The target, the flagellar export chaperone FliS from Sporosarcina: MKKVDIHRAARRYKENDYTTLSSIEYVLRLIDECQHHVEFCQTAISADDRDALYESSAKAQQLLFELMATVNGRTLEGGRLTTFYIYLNQRLVEARLQKKSVPLQEVTGHLKEMKNAWEIARQKSRQQNFQSGWV

The starting design, a 68-residue minibinder: MRPVREIARIMFEFYQSIEEELEKEFEEAVKEGGDEDENDKAMRRFLEEEDSELTAFMKEFQELLAQQ

The site was largely helical. The binder's two helices lay against a hydrophobic stretch of FliS that included Phe65, Met68, Ile86, Val93 and Leu97, with Glu66 and Arg96 offering salt bridges. They also met the target's N-terminal helix at Ile6, Ala9 and Ala10. All structures and outcomes here were computed, and none was confirmed by experiment.

Round 1 changed the binder's alanine 8 to histidine and methionine 58 to phenylalanine. These had rested against target Glu66 and Met68, respectively. The substitutions reduced predicted affinity, and the start remained the working design. No reliable pose emerged; the rings may have been too bulky, but neither was tested alone.

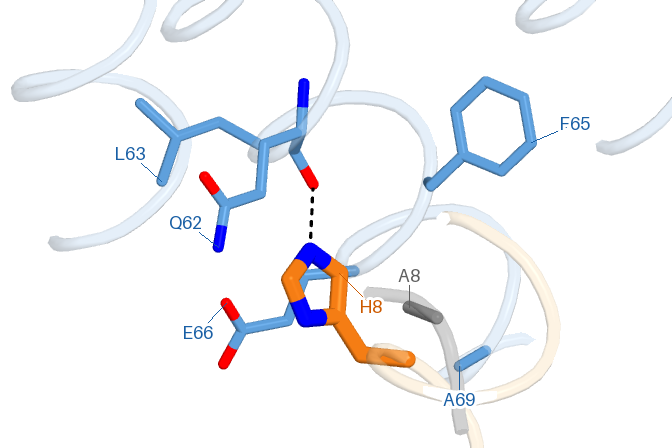
Alanine 8 to histidine near target Phe65 and Glu66, with the old side chain gray, the new one orange and target residues blue. The close-ups each come from a single predicted structure, whose polar contacts are dashed; the discussion ignores those that don't recur across predictions.

Round 2 changed phenylalanine 46 to tryptophan, leucine 65 to tryptophan and glutamine 68 to aspartate. The phenylalanine had touched target Val93 and Leu97, the leucine had touched Ala10, and the glutamine had grazed the target's N-terminal helix. The prediction was a worse binder, which could not be placed with confidence. Crowding by either tryptophan was one possibility.

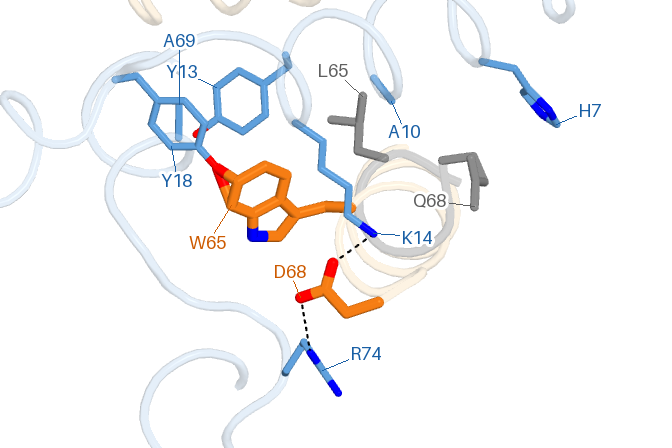
Leucine 65 to tryptophan and glutamine 68 to aspartate, near target His7, Ala10 and Tyr13.

Round 3 changed phenylalanine 12 to glutamate, replacing a ring that lay across target Ala58, Gln61, Gln62 and Phe65. Computed affinity decreased relative to the working design, and the pose became uncertain. The change probably sacrificed nonpolar packing while putting a charge where water could not easily reach it.

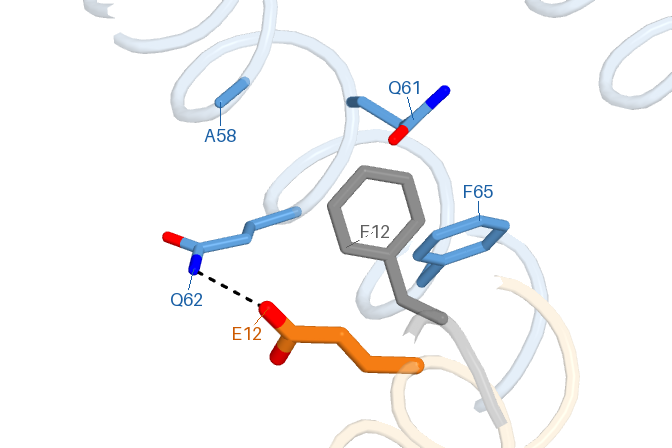
Phenylalanine 12 to glutamate, among target Ala58, Gln61, Gln62 and Phe65.

Round 4 changed methionine 43 to arginine and leucine 65 to isoleucine. The methionine had lain against target Leu97 and Gln98, the leucine against Ala10. The predicted outcome was a gain of affinity, and both changes entered the working design. Arginine kept the same neighbours, plausibly through its aliphatic stem, while isoleucine touched target Tyr13 as well as Ala10. Elsewhere, binder Pro3 met target Asn16, binder Val4 met target Leu21, and binder Glu6 paired with target Arg12. A broader reseating may have helped, though neither change could be credited alone.

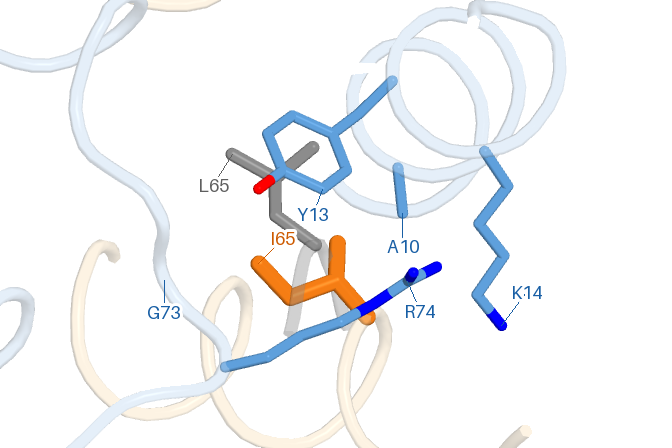
Leucine 65 to isoleucine near target Ala10 and Tyr13, with the old binder laid onto the new pose.

Round 5 changed glutamate 50 to methionine. In the working design, the glutamate sat against target Val93. The substitution enhanced predicted affinity and was kept. Methionine only brushed target Gln90, and the recent contacts with target Leu21 and Arg12 disappeared, so the contacts did not explain the gain. Removing a charge beside a hydrophobic surface may have lowered the cost of shedding water.

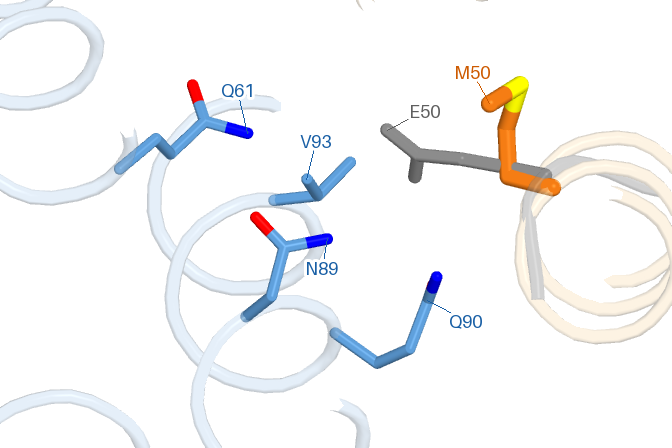
Glutamate 50 to methionine, near target Asn89, Gln90 and Val93.

Round 6 changed glutamate 48 to asparagine, phenylalanine 61 to tyrosine and glutamine 62 to leucine. The glutamate had no steady partner, the phenylalanine touched target Ala10 and Tyr13, and the glutamine hydrogen-bonded to target Thr82. The result was a far better predicted binder, and all three were carried forward. Asparagine made no lasting contact, tyrosine covered target Ala9 and Ala10, and leucine rested on Thr82. The contacts with target Leu21 and Arg12 returned. Alanines leave room for a ring, and threonine offers leucine a methyl group, so either fit could have contributed.

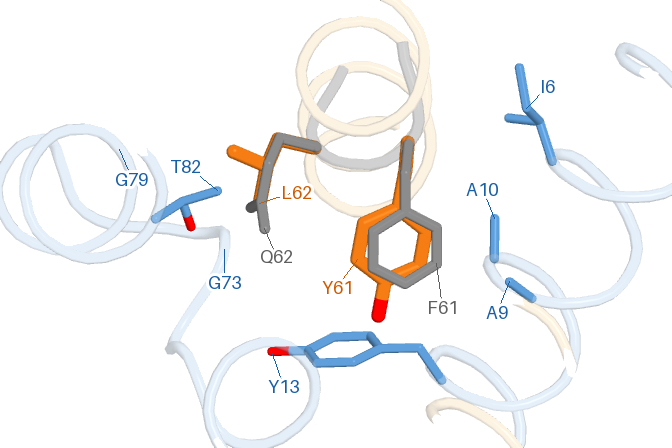
Phenylalanine 61 to tyrosine and glutamine 62 to leucine, near target Ala9, Ala10 and Thr82.

Round 7 changed aspartate 37 to glutamate and glutamate 53 to arginine. Only position 53 had a steady partner, forming a salt bridge with target Lys2. Modelled affinity fell sharply against the working design. Neither new residue held a contact, and binder Phe14 also left target Lys2. Placing a positive charge near that lysine was the likelier cause, although it was not isolated.

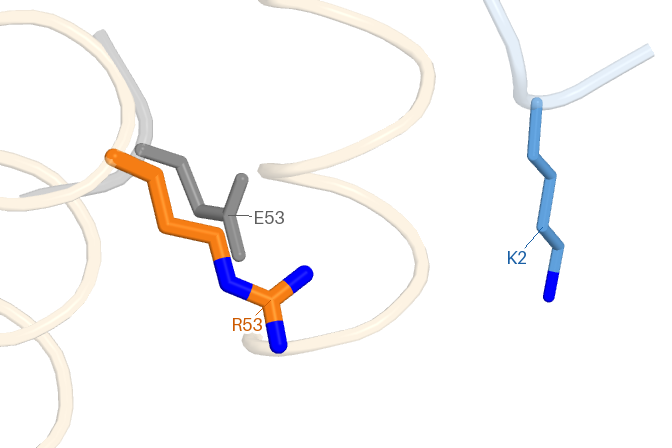
Glutamate 53 to arginine, shown with target Lys2.

Round 8 changed methionine 1 to histidine, at a terminus with no stable hold on FliS. The predicted outcome was essentially no change in affinity, so methionine stayed. Histidine reached target Tyr26, but a contact from a presumably mobile chain end seemed to be worth little.

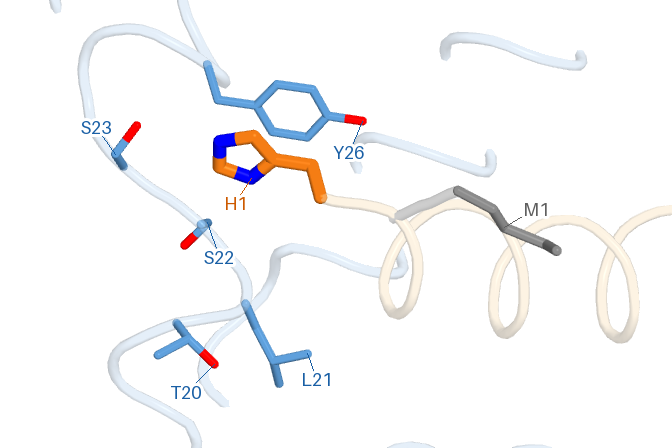
Methionine 1 to histidine near target Leu21 and Tyr26, with the old binder laid onto the new pose.

Round 9 changed arginine 5 to histidine, leucine 47 to asparagine and tyrosine 61 to isoleucine. On the target, the arginine had paired with Glu66, the leucine had covered Val93, Glu94 and Leu97, and the tyrosine had lain over Ala9 and Ala10. The substitutions greatly reduced predicted affinity and left no dependable pose. A salt bridge and two packing sites were put at risk together, so their costs could not be separated.

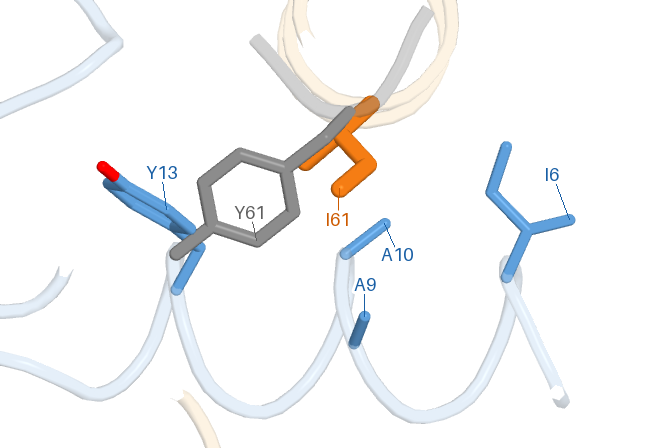
Tyrosine 61 to isoleucine, near target Ile6, Ala9 and Ala10.

Round 10 changed arginine 43 to leucine and methionine 58 to alanine. The arginine had touched target Leu97 and Gln98, while the methionine nestled among Met68, Thr82 and Ile86. The prediction was a far worse binder. Leucine kept both neighbours, whereas alanine scarcely reached target Thr82. An unfilled hydrophobic hollow was a reasonable explanation, though losing the arginine might also have mattered.

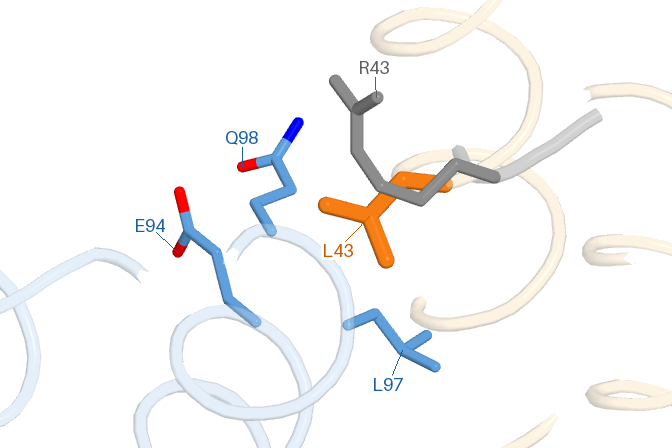
Arginine 43 to leucine, beside target Glu94, Leu97 and Gln98.

Round 11 changed proline 3 to leucine and glutamate 19 to glutamine. The proline had touched target Asn16, and the glutamate had formed a salt bridge with Arg96. Computed affinity dropped far below that of the working design. Leucine found no steady partner; glutamine hydrogen-bonded to target Gln61 and still touched Arg96, but without a charge to pair with it. Either that loss or the removal of proline from the start of the helix could have been responsible.

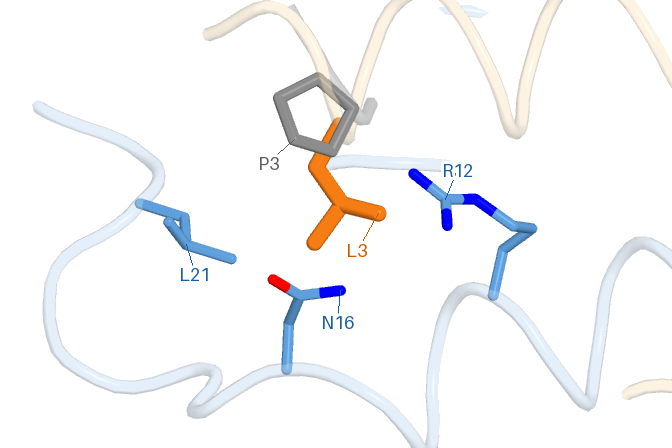
Proline 3 to leucine, near target Arg12, Asn16 and Leu21.

Round 12 changed isoleucine 10 to glutamate and arginine 43 to leucine. The isoleucine had lain against target Asp5, Arg8 and Ala9, the arginine against Leu97 and Gln98. The predicted outcome was a large loss of affinity. Glutamate held no contact, leucine retained only target Gln98, and binder Glu6 parted from target Arg12. The grip on the target's N-terminal helix had probably loosened, but leucine 43, now present in two large losses, was also suspect.

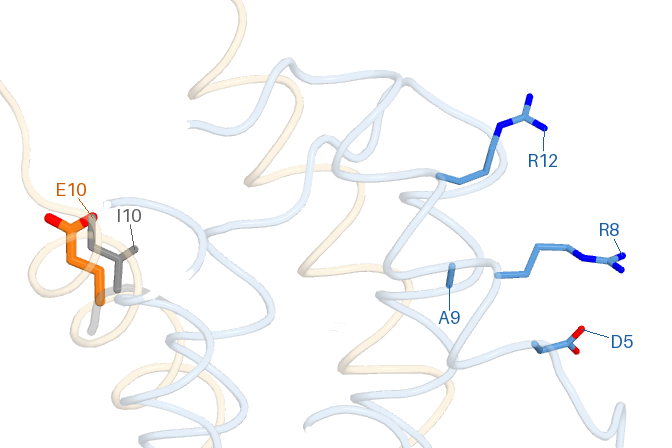
Isoleucine 10 to glutamate, near target Asp5, Arg8, Ala9 and Arg12.

Round 13 changed methionine 1 to histidine, glutamate 19 to glutamine and aspartate 51 to serine. The methionine had been free, the glutamate paired with target Arg96, and the aspartate skimmed target Ile86 and Gln90. Together they strongly reduced predicted affinity. Histidine again met target Tyr26, serine grazed Gln90, and glutamine traded the salt bridge for a hydrogen bond to Gln61. Since the histidine alone had been neutral, the repeated loss of that bridge looked important, though serine was not excluded.

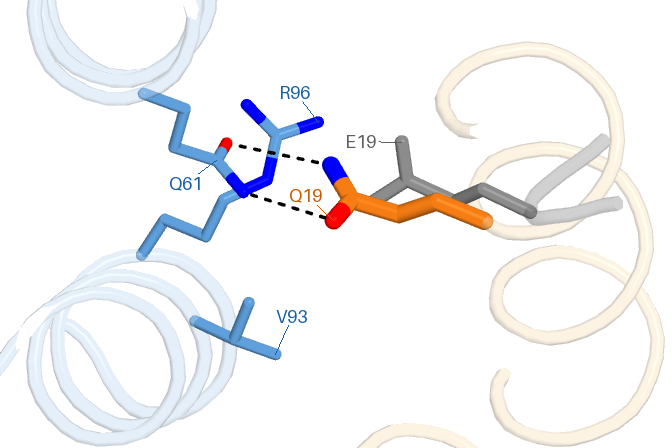
Glutamate 19 to glutamine, near target Gln61 and Arg96.

Round 14 changed methionine 1 to histidine, alanine 8 to serine and glutamine 67 to asparagine. The methionine had no regular partner, the alanine sat against target Phe65 and Glu66, and the glutamine lightly touched Lys14. This gave a much worse predicted binder. Histidine found target Tyr26, serine kept only Glu66, and asparagine made no stable contact. A hydroxyl may have been poorly suited to the snug spot beside target Phe65, although serine was never tried alone.

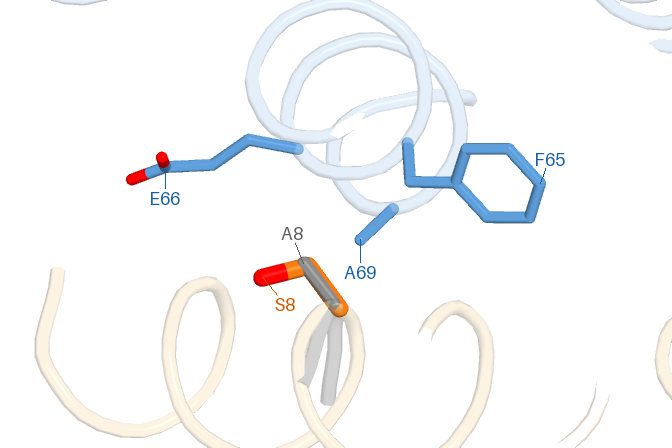
Alanine 8 to serine, beside target Phe65, Glu66 and Ala69.

Round 15 changed phenylalanine 14 to methionine and leucine 54 to alanine. The ring had leaned on target Lys2, the leucine on Phe65 and Ile86. Expected affinity decreased steeply from that of the working design, and no trustworthy pose remained. Lost nonpolar packing at either position, or both, was a plausible cause.

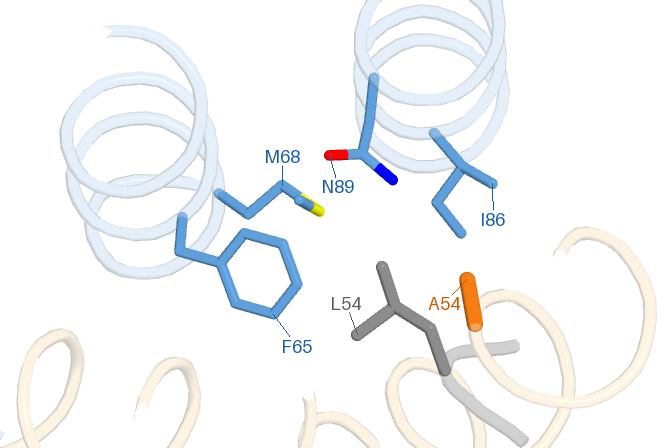
Leucine 54 to alanine, among target Phe65, Met68, Ile86 and Asn89.

Round 16 changed arginine 5 to lysine, at the salt bridge with target Glu66. The predicted outcome was about the same affinity, and arginine stayed. Lysine preserved the bridge, suggesting that either positive side chain would serve.

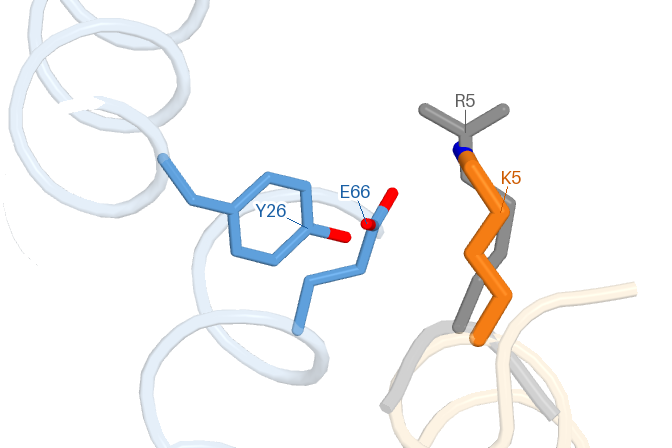
Arginine 5 to lysine, near target Tyr26 and Glu66.

The best design overall came from round 6 and was predicted to bind far better than the start, with a confidently modelled interface. It carried Arg43, Asn48, Met50, Tyr61, Leu62 and Ile65.

Its sequence: MRPVREIARIMFEFYQSIEEELEKEFEEAVKEGGDEDENDKARRRFLNEMDSELTAFMKEYLELIAQQ

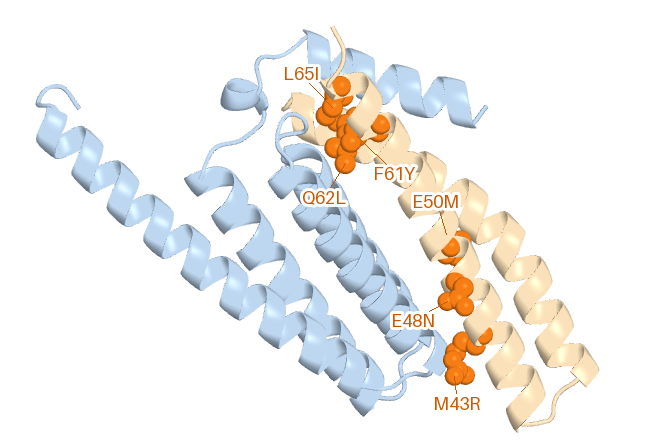
The final complex, with the target pale blue, the binder pale orange and the side chains that differ from the start as orange spheres.

The predictions favored a binder that covered the target's hydrophobic stretch with well-fitted nonpolar side chains: binder Ala8, Phe12 and Leu54 around target Phe65, binder Met58 and Leu62 at target Thr82, and binder Phe46 and Leu47 at target Leu97. The target's N-terminal helix was best served by the binder's branched Ile10 and Ile65 and aromatic Tyr61. Around this packing, the favored design matched charges, with arginine or lysine at binder position 5 facing target Glu66, and binder Glu19 and Glu53 facing target Arg96 and Lys2.

The clearest advice from the predictions, resting on single changes, was to prefer phenylalanine at binder position 12 and methionine at 50 over glutamate. Combined changes argued more tentatively against shrinking 54 or 58 to alanine, enlarging 8 or making it polar, putting a charge at 10, tryptophan at 46 or 65 or leucine at 43, and neutralizing or reversing the paired charges.